# Shaping a minibinder against an Mrr domain protein

The target is a type IV restriction endonuclease Mrr domain-containing protein, possibly just one domain of it: MVYKKEKDMYPDVVFWLKKHLEEKFKSKKILVSDTSSKNLSSWLYENKLDIFFEYSETFEIQVDITGAIIDENKNSGNFSFIECKLNKISLKDISQLIGYSKVARPVNSIILSPEGYTDAVNNLFVKYRRYDILEYQRNRRIIVAKWDEGRKSLDNRFLIPRGTNY

The starting binder is a 63-residue minibinder: SVKRAVRNLIHSLKILAQVVTEMAAEGKSPEEIAETASEMIRDIPEMFVDKLLADDDDIEPDN

The predicted pose of the binder on its target:
Amino acid sequence: MVYKKEKDMYPDVVFWLKKHLEEKFKSKKILVSDTSSKNLSSWLYENKLDIFFEYSETFEIQVDITGAIIDENKNSGNFSFIECKLNKISLKDISQLIGYSKVARPVNSIILSPEGYTDAVNNLFVKYRRYDILEYQRNRRIIVAKWDEGRKSLDNRFLIPRGTNY
Amino acid sequence: SVKRAVRNLIHSLKILAQVVTEMAAEGKSPEEIAETASEMIRDIPEMFVDKLLADDDDIEPDN
């Protein structure tokens, strides 16, 4: 494994997410940052983005990587969340992101690891088809993914849900 | 909306094609490729229907 510590992943994931969101939302203002050491509310205030999000002062949310997608014409914003894990993703790792995603309703919410996820995770969601557990908003599900260290992107072979787009 | 659902379906089918092509290039067995593809083929139509029934307030990509 290329990374020695979880924080060593963050620059690569930030770069990937920034490029990804800029391509997907070309007409929007995109800001992507390592937010692993601060609350979302503080990050929004410091960047003068709080005005684009209702209830932003209530966001006691701390995820590793946050993307903000700003529509200045509609005076509105949306989030993208990423949690990074160095080791295989377990069910415990997913549960916290579910709660944060229910609160902030990001347009995408991803948990990723270069080691992928445990057999329990694969079996629960893929074999036994419990994708419903990942739903934090109508038609928005957490994506559980393997990080491809070589390509510095998501490994499409290991997406949960299988074949999900991002 | 129908437009968003179709766009998402097309993207998911491109992911499927990419995965199959990459597994074949890596020399994975036909059984491994079929298992992975079957999981994706099972799940893509359900995601399409879910998106087709979604509310119109979702953000739409620009590309």

The site is mostly loops and rich in positive charge. Binder helix 1 lies against the target's Arg151, Asn156, Arg157 and Asn165. Helix 2 runs past target Arg129, Tyr131, Arg141 and the stretch from Pro161 to Thr164, while the binder's tail reaches the target loop around Lys24 and Phe25. Every structure and binding effect here is computed, not measured.

## Helix 2 and the target's loops

What do D43F and D50E together do to binding? Predicted binding becomes stronger. The binder's Asp43 forms a salt bridge with target Arg129 and a hydrogen bond with Tyr131. Phe43 gives these up but packs against Tyr131, Arg141 and Pro161 through Thr164, while binder Glu50 keeps the salt bridge to target Arg141. The ring's broad contact plausibly outweighs the lost polar bonds, though the mutations are not tested separately. This variant becomes the working design.

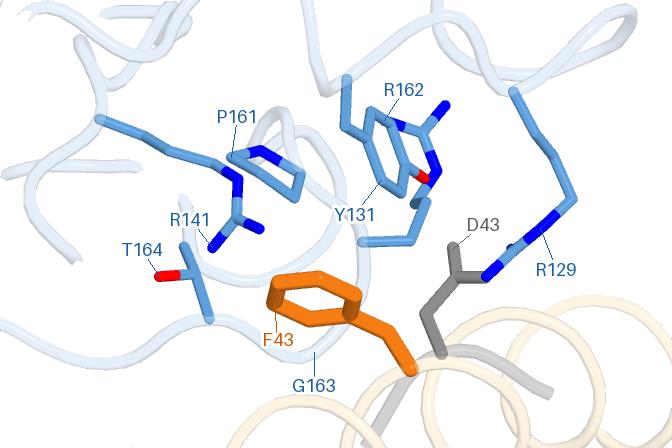
D43F, with the old side chain in gray, the new one in orange, and target Arg129, Tyr131, Arg141 and Pro161 through Thr164 in blue. Dashes in these pictures mark polar contacts in a single prediction; the text follows the consensus of the predictions, so the two can differ.

Suppose T36Q is introduced. Is binding predicted to drop? No, it is predicted to rise. The binder's Thr36 has no consistent contact with the target, whereas the longer Gln36 reaches the backbone of target Arg157 and forms a hydrogen bond. That added bond is the likely source of the gain, and Gln36 is carried forward.

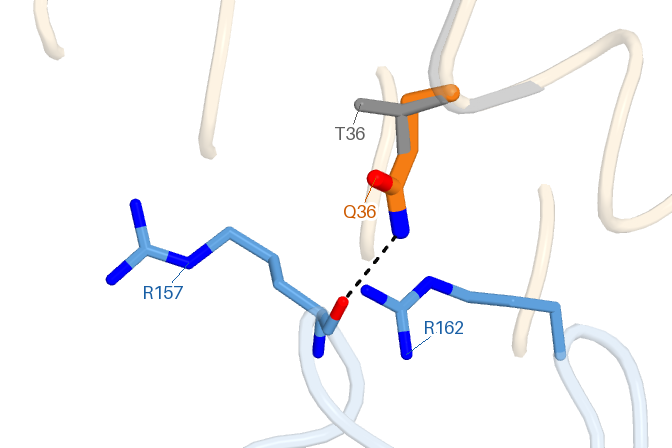
T36Q beside target Arg157 and Arg162.

## Both helices and the tail

Are V19I, R42L and P61S expected to increase affinity? No, a large decrease is expected. In the working design, binder Val19 rests on target Asn156 and Arg157, Arg42 lies against target Arg129 despite their shared charge, and Pro61 touches target Lys24. The variant cannot be placed reliably on the target, so there are no new contacts to show which change is costly. It is set aside.

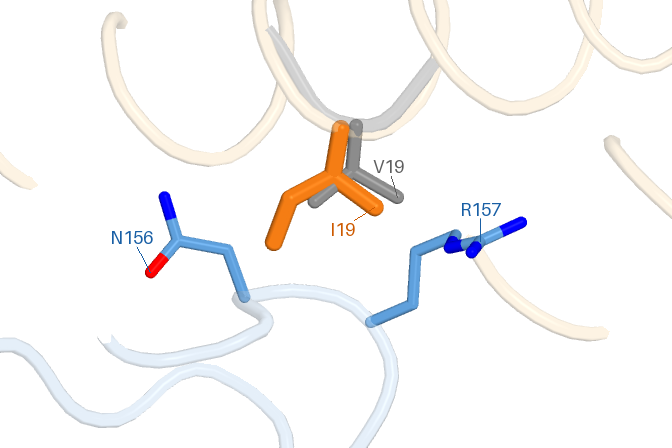
V19I near target Asn156 and Arg157, with the variant laid onto the earlier design's pose.

How do E50T and E60L affect binding? It becomes much weaker in the prediction, and no dependable binding position emerges. Binder Glu60 only grazes target Phe25, but Glu50 packs against target Asn139 and pairs with Arg141. Short, neutral threonine cannot make that salt bridge, which makes it a reasonable suspect. Both glutamates stay.

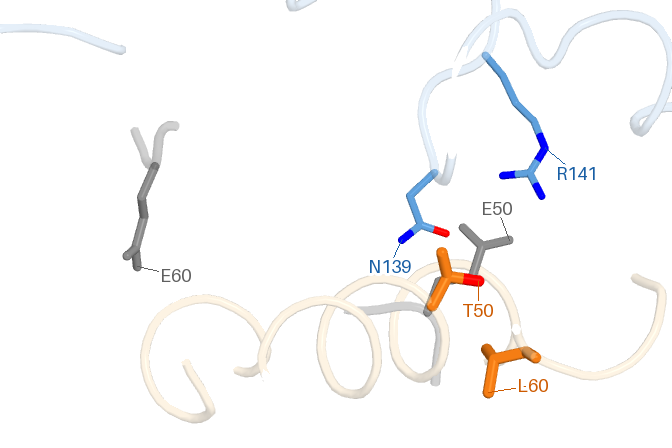
E50T and E60L, with target Asn139 and Arg141 drawn and the variant superimposed on the earlier design's pose.

If N8S, H11K and I59P are made, is binding predicted to fall? No, it is predicted to improve. Binder Ser8 hydrogen-bonds to target Asn165 as Asn8 does, and Pro59 takes over Ile59's place against target Phe25, Asn78 and Val107. Binder Lys11 keeps the contact with Asn165, loses the one with Tyr166 and sits near the like-charged target Lys24. These contacts do not explain the gain, but all three mutations enter the working design.

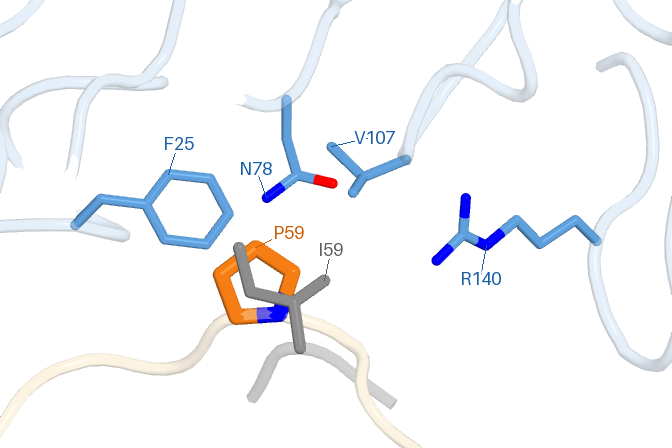
I59P among target Phe25, Asn78, Val107 and Arg140.

Should E39L raise affinity? No, it is expected to stay about the same. The binder's Glu39 forms a salt bridge with target Arg129 and leans on Arg162. Leucine loses the bridge, still touches Arg162 and adds packing against target Val126. Hydrophobic contact seems to make up for the lost charge pair, and the working design keeps Glu39.

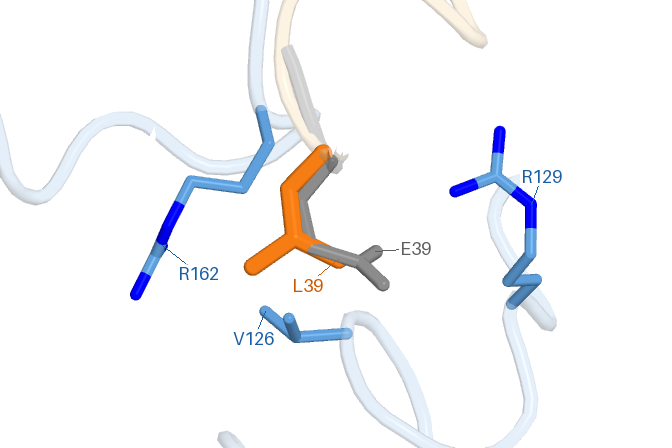
E39L with target Val126, Arg129 and Arg162.

## Helix side chains facing the arginines

What follows from E22H, E26R and E46K? Predicted binding becomes far weaker, and the model finds no convincing placement. These binder glutamates pair with target Arg151, Arg157 and Arg141, respectively. Histidine is mostly neutral, while arginine and lysine reverse the charge, so attraction to this basic surface probably gives way to repulsion. None of the changes is kept.

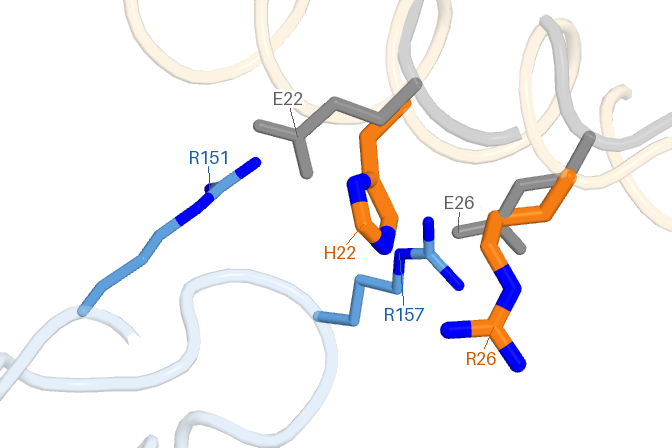
E22H and E26R by target Arg151 and Arg157, with the variant overlaid on the earlier design's pose.

Assume I15M, E26K and F43L are introduced. Is binding predicted to drop? Yes, sharply, and the variant's position on the target is uncertain. Binder Ile15 normally packs against target Asn156, Asn165 and Tyr166. Lys26 would put a positive charge by target Arg157, and Leu43 offers less surface than the ring it replaces. Any of these could contribute, and the variant is dropped.

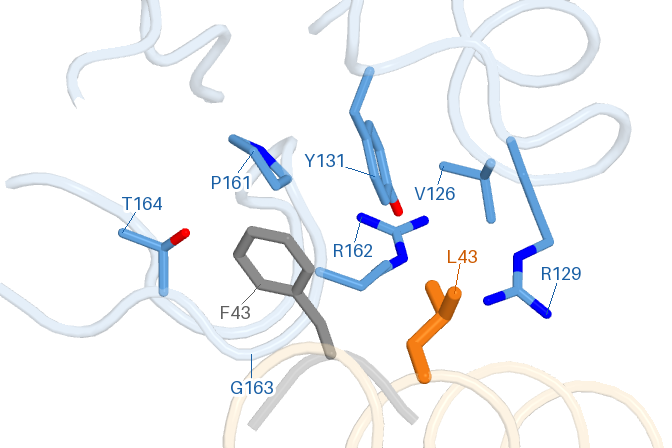
F43L amid target Val126, Arg129, Tyr131 and Pro161 through Thr164.

Is higher affinity expected from E22D, M47Q and P59I? No, little change is expected. Binder Asp22 preserves the salt bridge to target Arg151. Gln47 trades methionine's packing on target Thr164 for a hydrogen bond to Asn165, and Ile59 meets the same target residues as proline. Each contact is retained or replaced, which fits the level result. The working design stays as it is.

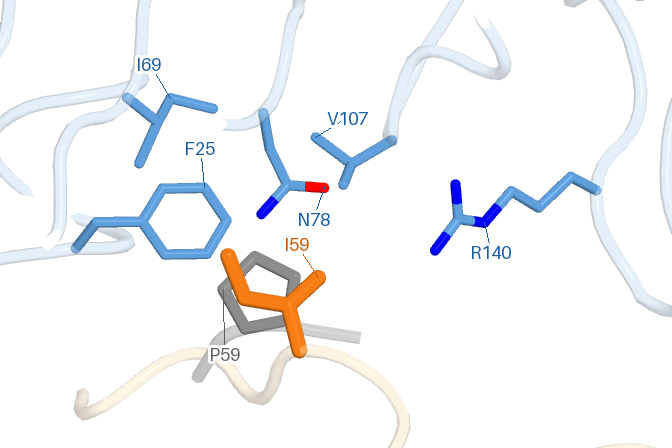
P59I with target Phe25, Ile69, Asn78, Val107 and Arg140.

## Around target Lys24 and the Gly163 loop

What consequence do I44V and P61R have? Binding is predicted to weaken. Binder position 44 only brushes target Gly163 with either side chain. Pro61 packs against target Lys24, whereas Arg61 merely skims Lys24, Phe25, Val107 and Arg140, and binder Pro59 loses contact with Phe25. A positive charge among basic neighbors may be loosening the tail. Neither mutation is adopted.

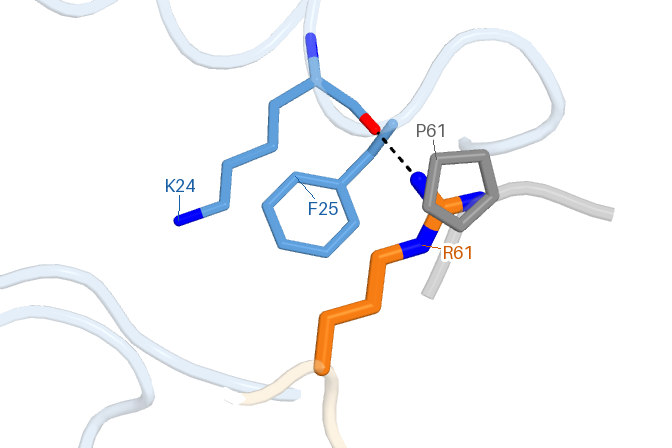
P61R near target Lys24 and Phe25, with the old binder laid onto the new pose.

With K11D and E50V in place, is binding predicted to decline? Yes, it is. Binder Asp11 removes the like-charge pairing with target Lys24 and still touches Asn165, but forms no salt bridge. Binder Val50 keeps the packing on target Asn139 and loses the bridge to Arg141. As with E50T, that missing charge pair is a plausible cause, and the variant is left behind.

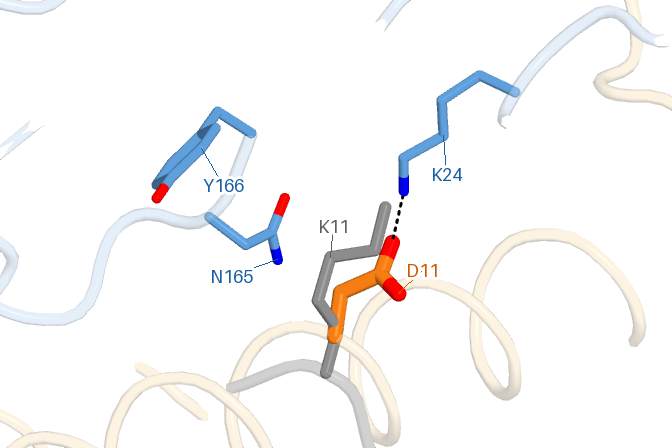
K11D with target Lys24, Asn165 and Tyr166.

Is P59V expected to increase affinity? No, essentially no change is expected. Binder Val59 sits on target Phe25, Asn78 and Val107, just as proline and isoleucine do. Small gains nearby, including a backbone hydrogen bond from binder Asn63 to target Lys24, bring no clear benefit. This patch appears to accept several nonpolar shapes, and Pro59 remains.

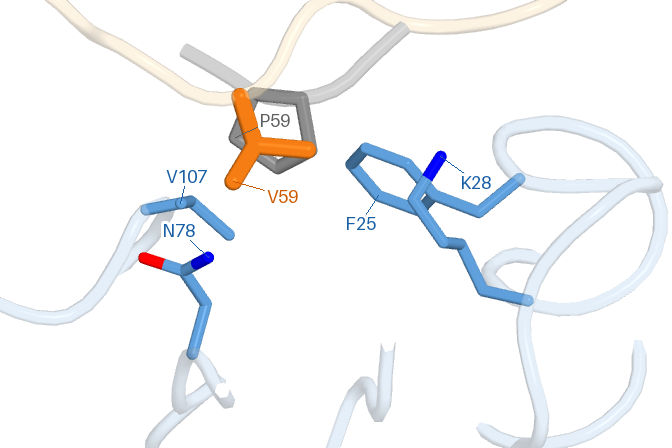
P59V beside target Phe25, Lys28, Asn78 and Val107.

What happens to binding with S12L, E46D and M47I? It is predicted to become much weaker, with no trustworthy arrangement of the complex. Leucine cannot supply binder Ser12's side-chain hydrogen bond to target Asn165. Asp46 has less reach toward target Arg141 than glutamate, and branched Ile47 may fit against target Thr164 less well than flexible methionine. These remain possibilities, and the working design is unchanged.

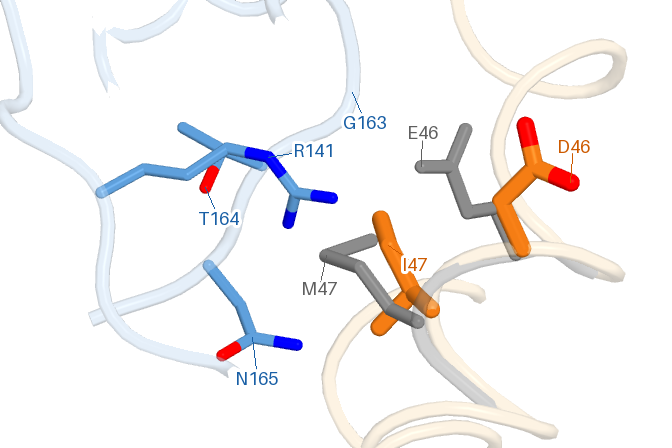
M47I and E46D by target Arg141, Gly163, Thr164 and Asn165, with the variant placed on the earlier design's pose.

Suppose K11W, Q36D and E50Q are combined. Is binding predicted to drop? Yes, steeply. Binder Trp11 spreads over target Thr164, Asn165 and Tyr166, and Asp36 gains a salt bridge to target Arg162. However, binder position 36 loses its hydrogen bond to the target's Arg157 backbone, and both Gln50 and Phe43 lose their hold on target Arg141. The new contacts apparently cannot make up for these losses, so the variant is discarded.

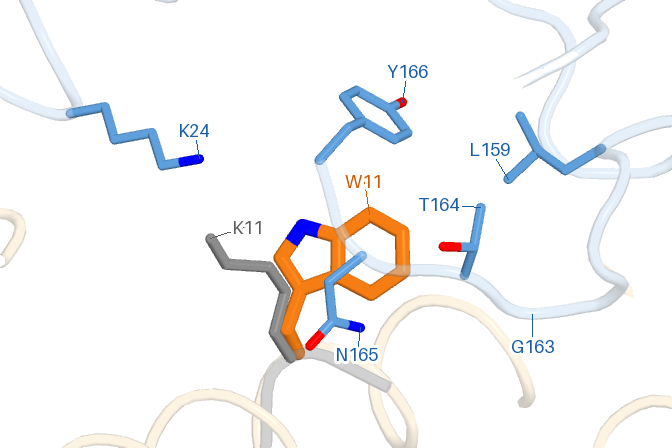
K11W with target Lys24, Leu159 and Gly163 through Tyr166.

Are K11L and F43M expected to improve affinity? No, a large loss is expected. Binder Leu11 keeps the contact with target Asn165 and removes the positive charge near Lys24. Met43 touches target Tyr131 and Arg162 but gives up the ring's packing against Arg141, Pro161 and Thr164. Together with F43L, this suggests a preference for a broad aromatic side chain, although neither replacement is tested alone. Lys11 and Phe43 stay.

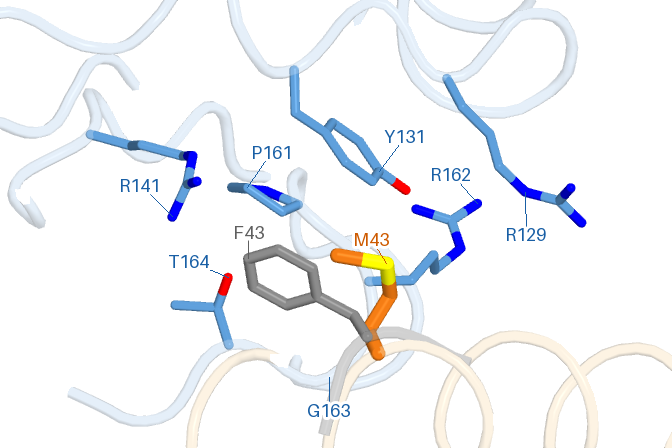
F43M among target Arg129, Tyr131, Arg141 and Pro161 through Thr164.

What do V2P, Q18E and P61E do to binding? Predicted binding becomes stronger. Binder position 2 has no lasting target contact before or after, and Glu18 keeps glutamine's hydrogen bond to target Asn156. Binder Glu61 packs against target Lys24 and Phe25 and adds a salt bridge to Lys24, while binder Glu60 gains a backbone hydrogen bond to target Lys28. The new charge pair is a likely contributor, consistent with the decline of the variant carrying Arg61. All three mutations are kept.

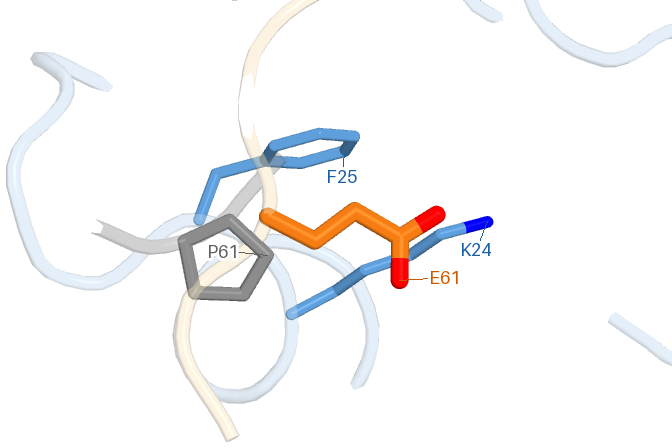
P61E next to target Lys24 and Phe25.

## The whole interface

This variant is the best overall, with a confidently modelled interface and far better predicted binding than the starting binder. It carries V2P, N8S, H11K, Q18E, T36Q, D43F, D50E, I59P and P61E: SPKRAVRSLIKSLKILAEVVTEMAAEGKSPEEIAEQASEMIRFIPEMFVEKLLADDDDPEEDN

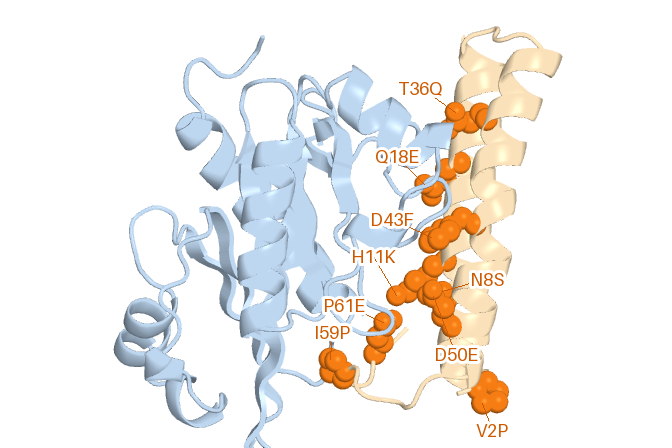
The final complex, with the target in pale blue, the binder in pale orange and side chains that differ from the start as orange spheres.

The predictions favor a binder that meets the target's positive charges with acidic side chains: binder positions 22 and 26 facing Arg151 and Arg157, positions 46 and 50 facing Arg141, and position 61 facing Lys24. They also favor phenylalanine at binder position 43, between target Tyr131 and the Pro161 loop, and glutamine at 36, reaching the target's Arg157 backbone. On helix 1, the best design keeps small hydrogen-bonding residues at 8 and 12 by target Asn165, with nonpolar Ile15 and Val19 over target Asn156.

There appears to be latitude at binder position 39, where glutamate and leucine fare alike, and at 59, where proline, valine and isoleucine all fit. The predictions argue against positive charge at 26, 46 or 61, a neutral residue at 50, and leucine or methionine in place of the ring at 43. Those cautions come from combined mutations, so they are inferences about each position's part in the interface.